# Designing a minibinder against a Flavobacteriaceae lipoprotein

The target, a lipoprotein from Flavobacteriaceae: MKKIAIVILITISSVSCNDNSKKIDYGNILNNCFSENEIAILNEVCSLFEAKLTENYPKEPIAIKYKLYLKDISELNEPTGFIKNSSNTLLDKLKNSSVFDKIWIKYSATYYEDDSYEIQVITNFKNTENDTEEIPKDFYITNPKGAYIGCLLKNQKNIFIEEYLLAIKDIGEISPQILAQGLFESLTEADYDDKTVRLIIALNLFYEMELNISE

The starting binder: MDVKDKEVLFRVRPKDEPLWLSARVTAEEREVDGETKLFATIEYMDDDGEVFGEETIEFYNEEELDYLLASAFRMLLAMVKEPDKFLALFR

Computed backbone of the complex, before any changes:
Amino acid sequence: MKKIAIVILITISSVSCNDNSKKIDYGNILNNCFSENEIAILNEVCSLFEAKLTENYPKEPIAIKYKLYLKDISELNEPTGFIKNSSNTLLDKLKNSSVFDKIWIKYSATYYEDDSYEIQVITNFKNTENDTEEIPKDFYITNPKGAYIGCLLKNQKNIFIEEYLLAIKDIGEISPQILAQGLFESLTEADYDDKTVRLIIALNLFYEMELNISE
Amino acid sequence: MDVKDKEVLFRVRPKDEPLWLSARVTAEEREVDGETKLFATIEYMDDDGEVFGEETIEFYNEEELDYLLASAFRMLLAMVKEPDKFLALFR
Repeated sequence: MKKIAIVILITISSVSCNDNSKKIDYGNILNNCFSENEIAILNEVCSLFEAKLTENYPKEPIAIKYKLYLKDISELNEPTGFIKNSSNTLLDKLKNSSVFDKIWIKYSATYYEDDSYEIQVITNFKNTENDTEEIPKDFYITNPKGAYIGCLLKNQKNIFIEEYLLAIKDIGEISPQILAQGLFESLTEADYDDKTVRLIIALNLFYEMELNISE
Repeated sequence: MDVKDKEVLFRVRPKDEPLWLSARVTAEEREVDGETKLFATIEYMDDDGEVFGEETIEFYNEEELDYLLASAFRMLLAMVKEPDKFLALFR
């Protein structure tokens, strides 16, 4: 009877320390572009995203969780439901940090003010076709002059990842769904181990969507 | 706020060009398994009104609908502004 109680204590202590999640550290790919404090903030917000991946894909390796997230975004499966449960406290921390403007800018601040385009908006057809010239709700895009995109492009050796970074930089208007579709169809399974790929998914395909829904 | 049966049409073209690209966003209620749910359908159209792309997306509140409206407008701008770079994403 007393010999059975000793075995139980050993098994509990060996399980609690290894949940298969590595501590996120983006310092290696963001060094010289971001301060230590800024990297710590990014590590924290990306760790929250990986916690959400774990909640939604609990039985998969971390690289496969990223792949499944891209697939779900590209197929419009649960992207707004995933986001609607986000914590606003950490998003507010990100928005109030010096890191924010290095990653994002309001679209209106990059605005095509040279009147190169005609734009019409017609709502519900109730008006006598009285077009509103107002642009829809402003939104965040990747800051094309920011340290984030410039840092990731700086020694990028994967030409495919480089092309997607340039697309994000040059065409901030592309929706997350389309960008996710392109990445999902083009990335190999090994690419989901790449820190640049994971950071793009977390920042451009999760946090950017959360910013633009909650704002 | 009544978001059902809302329809918004965006049209964009370069100045001095005759042909428009358009996106129509239509919000509606649907009953799914006895629950009322909100859906937005985004239709992308050429100048003849011919749909060349369509998405249907569930949303839960007005803020998400506003995001989808902005997203449709962003997509039109991308198609008009940088068509070659936009098309490169679909290989």

All structures and binding effects described here are predicted by computer rather than measured.

## Round 1: L77E+L89R+R91D

The starting binder is the current lead. Its L77, in helix 1, rests against target Y107 and E173, and L89, in helix 2, against target Y164, A167 and I174. The terminal R91 only grazes target E163 and E185.

For this variant, predicted affinity declines, and the lead stays. No reliable complex emerges. Putting charges in place of two packed leucines is a plausible cause, though the three effects cannot be separated.

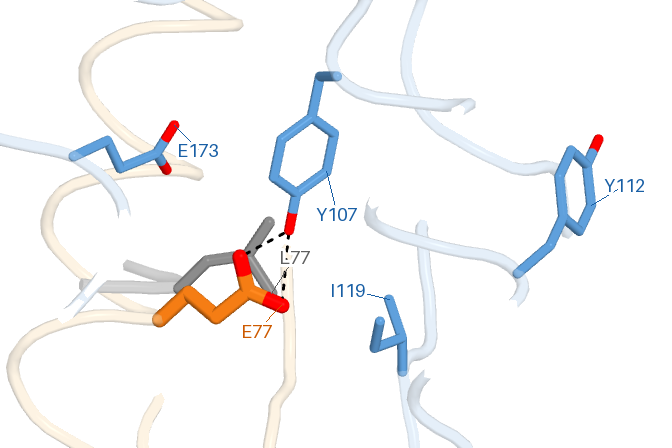
L77E near target Y107, Y112, I119 and E173, with the old side chain gray, the new one orange and target residues blue. Throughout, dashed lines are the polar contacts of just the one model drawn; the text follows the consensus of the predictions, so the two can differ.

## Round 2: K15E

Binder K15, in the loop after strand 1, lies along target D115 to E118, forming a salt bridge with D115 and a backbone hydrogen bond with S116.

Carrying K15E, the binder is predicted to bind like the current lead, which is kept. The salt bridge and most of the packing go, but E15 retains the S116 contacts. Backbone bonds can survive a charge reversal, and the bridge appears dispensable.

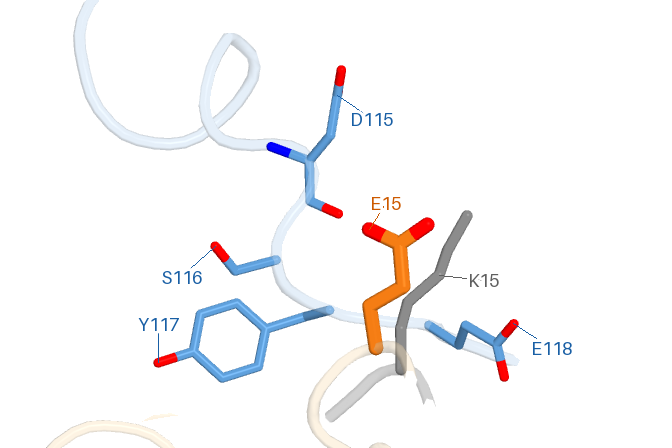
K15E beside target D115, S116, Y117 and E118.

## Round 3: E63D+M75L+L77K

All three positions lie in binder helix 1. E63 brushes target I213, M75 sits against target I178, and L77 meets target Y107 and E173.

The predicted affinity shows a large decline from the current lead, and the variant is dropped. Its placement on the target is uncertain. Position 77 again receives a charge, which may be responsible, but reshaping M75 or shortening E63 could contribute.

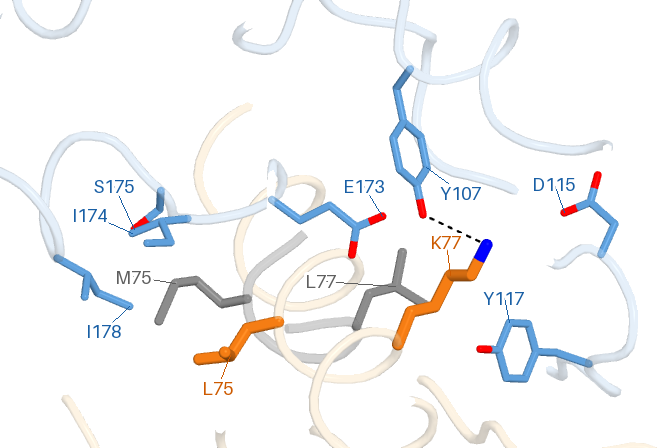
L77K and M75L near target Y107, Y117, E173 and I178.

## Round 4: E58N

Binder E58, in strand 4, has no lasting contact with the target.

With E58N, predicted affinity is retained, and the lead is unchanged. Asparagine finds no partner either, so this charge probably matters little. The binder also gives up the packing of K15 against target D115 and E55 against target L76 without evident cost.

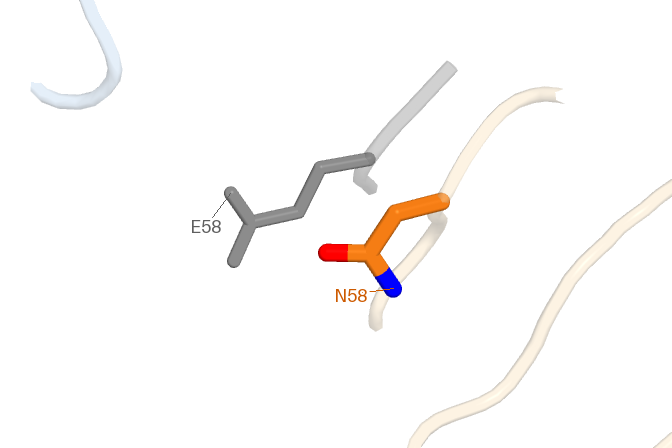
E58N, with no target residue near enough to draw.

## Round 5: A78G

In binder helix 1, the methyl group of A78 touches target E173.

For the A78G variant, modelled affinity holds steady, and alanine stays. Glycine only skims target I171 and E173. Binder R74 loses its hydrogen bond to the target E173 backbone, while binder K85 gains packing against target D170. The methyl group seems to add little.

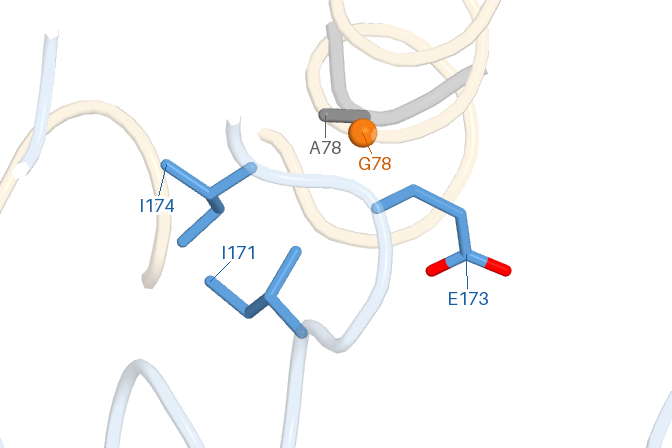
A78G beside target I171, E173 and I174.

## Round 6: L77R

Binder L77, which contacts target Y107 and E173, now changes alone.

Carrying L77R, the binder is expected to bind worse than the current lead, so leucine remains. No dependable binding arrangement is found. This round isolates position 77, and the variants containing glutamate or lysine there also fall behind. The site probably favors nonpolar packing against the tyrosine over either charge, despite the neighboring acid.

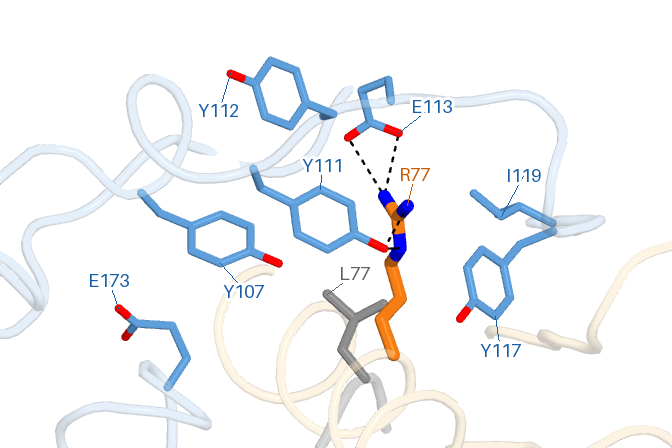
L77R among target Y107, Y111, Y112, Y117, I119 and E173.

## Round 7: P14K+A78D+K81E

Binder P14 in strand 1 and K81 in helix 1 both lean on target Y117. K81 also forms a salt bridge with target E173, which binder A78 touches.

The affinity prediction is a decline from the current lead, and none of these substitutions is kept. The complex is too uncertain to assign contacts. Repulsion is a reasonable inference, since two new acids arrive near target E173 as its lysine partner leaves.

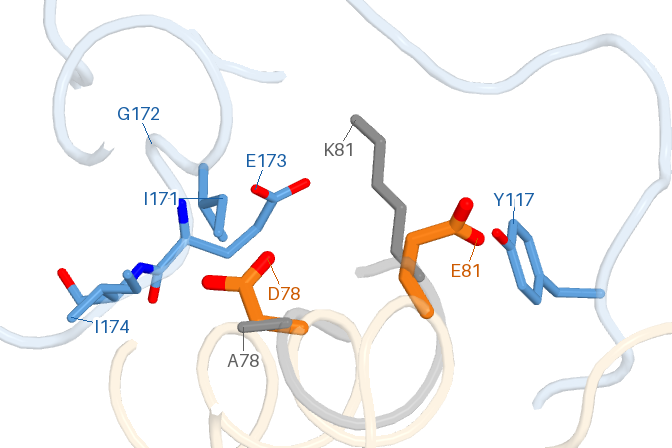
A78D and K81E, laid onto the earlier design's pose, near target Y117, I171 and E173.

## Round 8: P14K+R74V+K81E

The two substitutions beside target Y117 return with one at binder R74. This helix 1 arginine contacts target F139 and E173, hydrogen bonds to the backbone of G172 and E173, and pairs with E208.

With this combination, predicted affinity is diminished versus the current lead, which stands. Binder K14 and E81 both touch target Y117, and E81 hydrogen bonds to it. V74 nestles against target Y107, F139 and E173. The salt bridges from positions 74 and 81 are gone, along with arginine's hydrogen bonds, and the new contacts apparently fail to compensate.

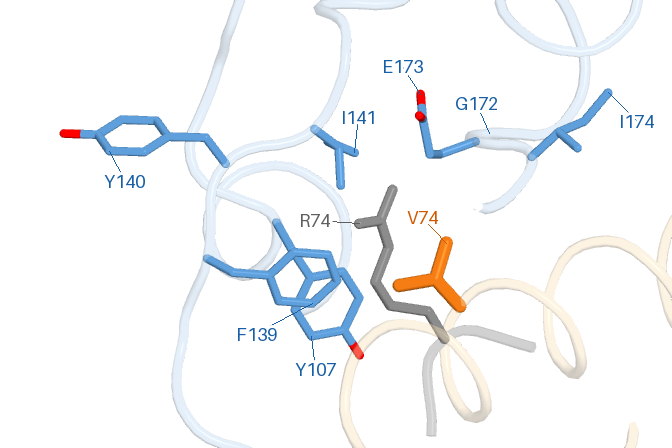
R74V near target Y107, F139, G172 and E173.

## Round 9: E55M+D66H+L89V

Binder E55, in strand 4, meets target L76, and D66, in helix 1, just reaches target K137. L89 occupies the target patch of Y164, A167 and I174.

For this variant, computed affinity holds steady, leaving the lead in place. M55 still meets target L76, H66 has no stable partner, and V89 contacts target Y164, I178 and L179. This hydrophobic surface seems broad enough to offer a smaller side chain alternative contacts.

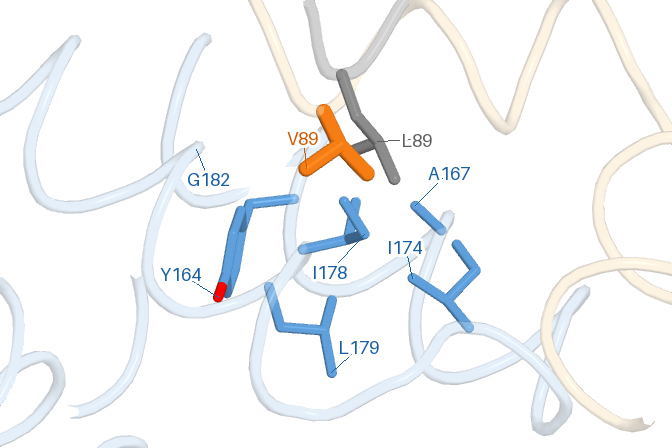
L89V among target Y164, A167, I174, I178 and L179.

## Round 10: F10Y+R74V+L89F

Binder F10, in strand 1, lies against target V121 and P136. R74 bonds to target G172, E173 and E208, while L89 covers target Y164, A167 and I174.

Carrying all three substitutions, the binder is predicted to bind like the current lead and does not replace it. Y10 and F89 keep their predecessors' partners, V74 packs as in round 8, and binder L9 and R24 pick up target F125. Losing R74 is therefore tolerable here, perhaps because added packing offsets it. That casts suspicion on P14K or K81E in round 8, without isolating either.

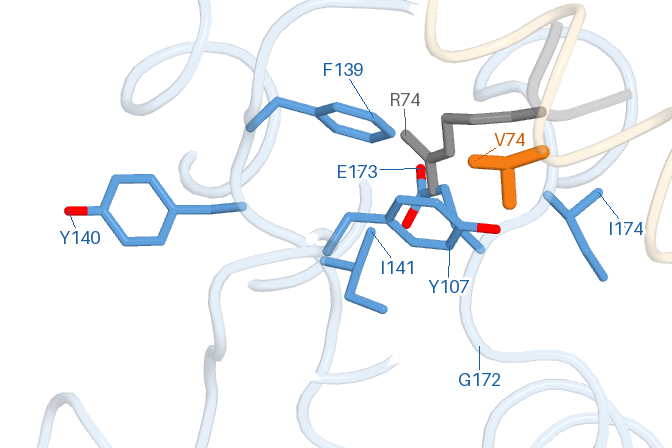
R74V beside target Y107, F139, I141 and E173.

## Round 11: K15M+A78D+F86Y

Binder K15 runs along target D115 to E118, and A78 abuts target E173. F86, in helix 2, makes only glancing contact with target I171 and I174.

The predicted affinity shows a steep decline from the current lead, and the variant is discarded. It has no well-defined position on the target. Since position 15 tolerates glutamate, the likelier causes are aspartate beside target E173 or a new hydroxyl near the two isoleucines.

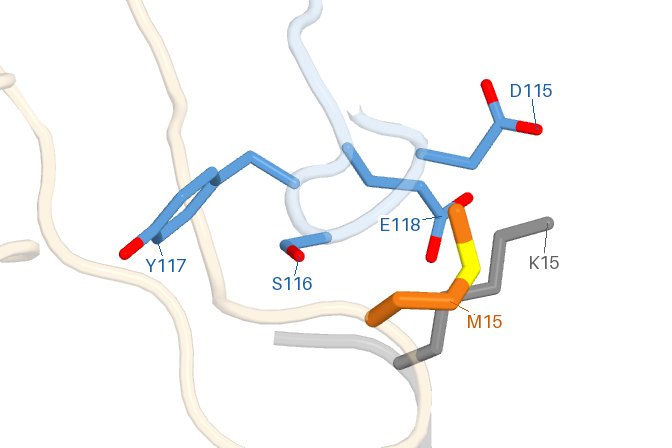
K15M beside target D115, S116, Y117 and E118.

## Round 12: E82H

Binder E82, in the loop between the helices, rests on target I171.

With E82H, predicted affinity is greatly improved, and this variant becomes the current lead. Histidine keeps the I171 contact and adds a hydrogen bond to target E173. Binder Y67, F73 and R74 gain packing against target M209, F139 and S175, respectively, while a few other contacts lapse. The target loop carries two acids, D170 and E173, so exchanging a negative charge for a hydrogen bond donor probably relieves repulsion as well as adding a bond.

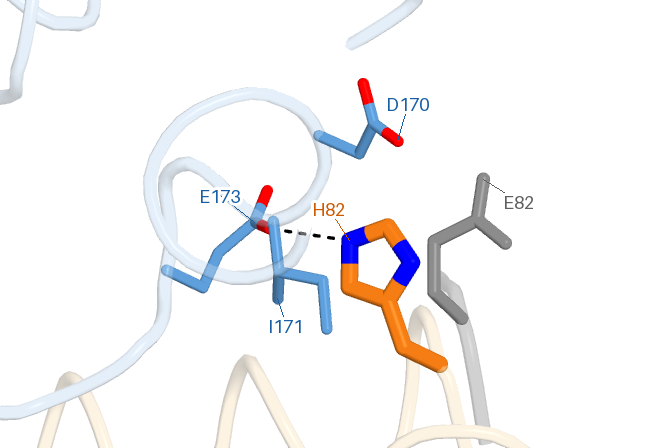
E82H beside target D170, I171 and E173.

## Round 13: E43S

Binder E43, in strand 3, makes no consistent target contact.

For the E43S variant, predicted affinity holds level with the new lead, and glutamate stays. Serine is equally uninvolved, which likely explains the result, although binder L77 loses a contact with target F139.

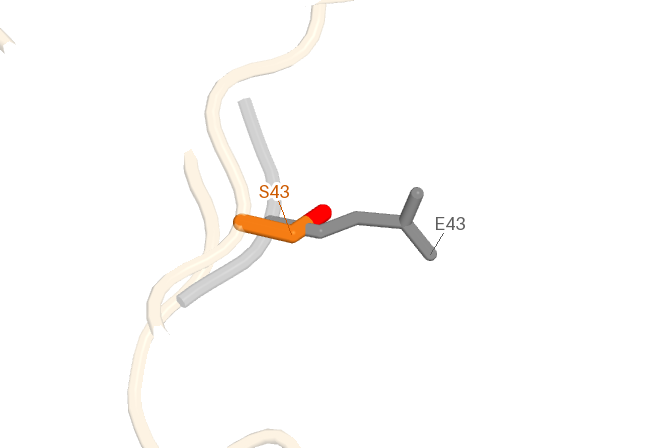
E43S, with no target residue close enough to show.

## Round 14: R13K+E63K+A70G

Binder R13, in strand 1, engages target E118 through a backbone hydrogen bond, packing and a salt bridge. In helix 1, E63 now rests against target I213, while A70 has no regular partner on the target.

Carrying these substitutions, the binder is predicted to bind better than the current lead and takes its place. K13 and K63 preserve the earlier contacts, and G70 adds none, so the contacts do not explain the gain. A less negative binder may suit this acidic target, but no single substitution can be credited.

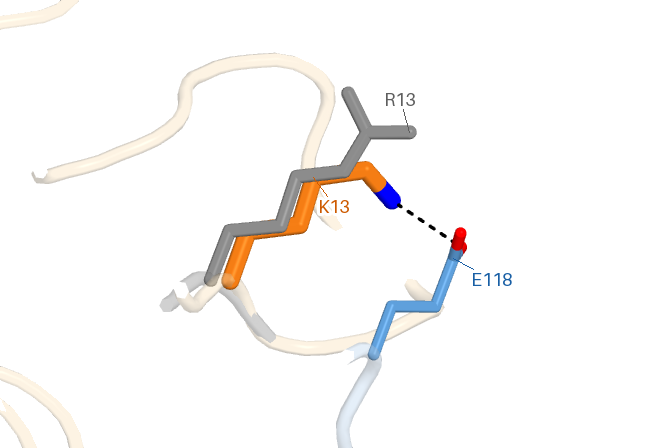
R13K beside target E118.

## Round 15: G53H+S71T+A78D

Binder G53, in strand 4, lacks a steady target contact. In helix 1, S71 and A78 lightly touch target S175 and E173, respectively.

The affinity prediction is a large decline from the current lead, which is retained. H53 remains uninvolved and T71 grazes target S175 and Q177, but D78 puts its negative charge close to target E173. Binder L77 loses target F139 and E173, and K81 loses a hydrogen bond to target Y107. Repulsion fits all three variants containing A78D, although it is never tested alone.

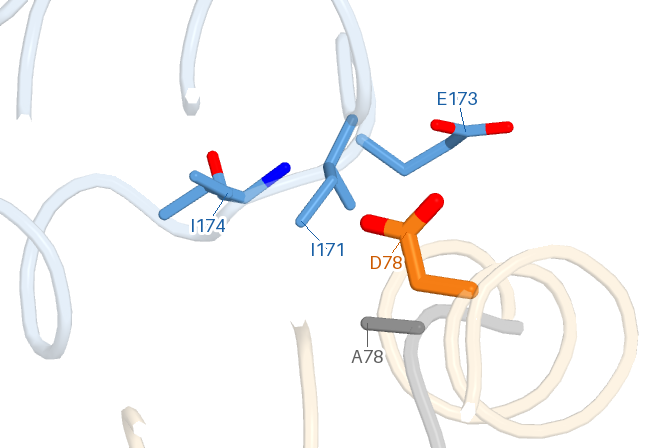
A78D beside target I171, E173 and I174.

## Round 16: V12R+R74H+K81H

Binder V12, in strand 1, contacts target I119. R74 bonds to the target backbone from G172 to I174 and pairs with E208, while K81 engages target Y107, Y117 and E173.

With this combination, predicted affinity is sharply diminished, and the lead stays. No trustworthy complex is obtained. Arginine may be too large and polar for the valine's site, and the shorter, mostly neutral histidines are unlikely to sustain the salt bridges.

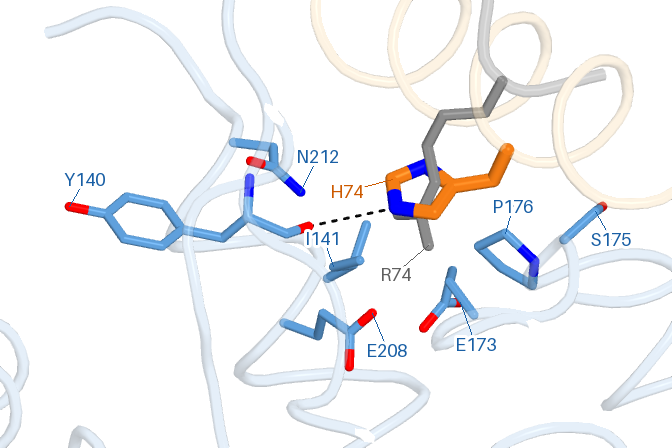
R74H near target E173, S175, P176, E208 and N212.

## The final design and what the target favors

The best design comes from round 14. It carries R13K+E63K+A70G+E82H and is predicted to bind far better than the start, with a confidently modelled interface.

Its sequence: MDVKDKEVLFRVKPKDEPLWLSARVTAEEREVDGETKLFATIEYMDDDGEVFGEETIEFYNEKELDYLLGSAFRMLLAMVKHPDKFLALFR

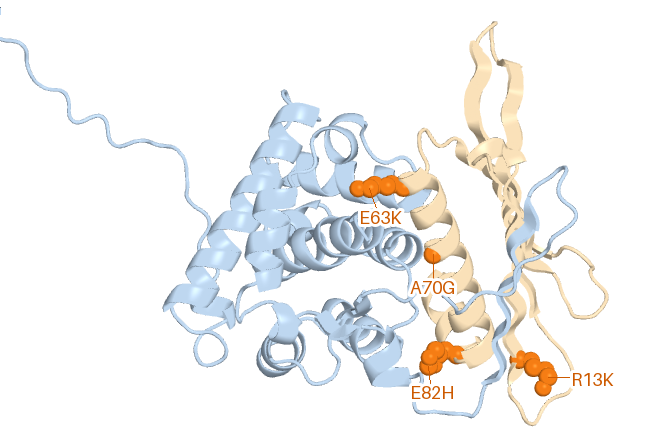
The final complex, with the target pale blue, the binder pale orange and side chains that differ from the start as orange spheres.

The predictions favor a binder whose strand 1 pairs, backbone to backbone, with target E118 to N124. The best design supports this pairing with nonpolar L9, F10, V12 and P14, and a positive residue at 13 facing target E118.

On the helical side, they favor leucine at binder position 77, a small uncharged residue at 78, and K81 and H82 as partners for target E173. Histidine at 82 has the clearest support. Binder R74 links the same target loop to E208, although valine is tolerated there in one combination. Hydrophobic M75, F86 and F90 cover target I178, and position 89 accepts leucine, valine or phenylalanine against target Y164. The charges at binder positions 15, 43 and 58 seem to matter little.

The predictions disfavor a charge at position 77 and acids near target E173, at binder position 82 and probably at 78 and 81. Arginine at the nonpolar positions 12 and 89 is also suspect, though that evidence comes only from combined substitutions.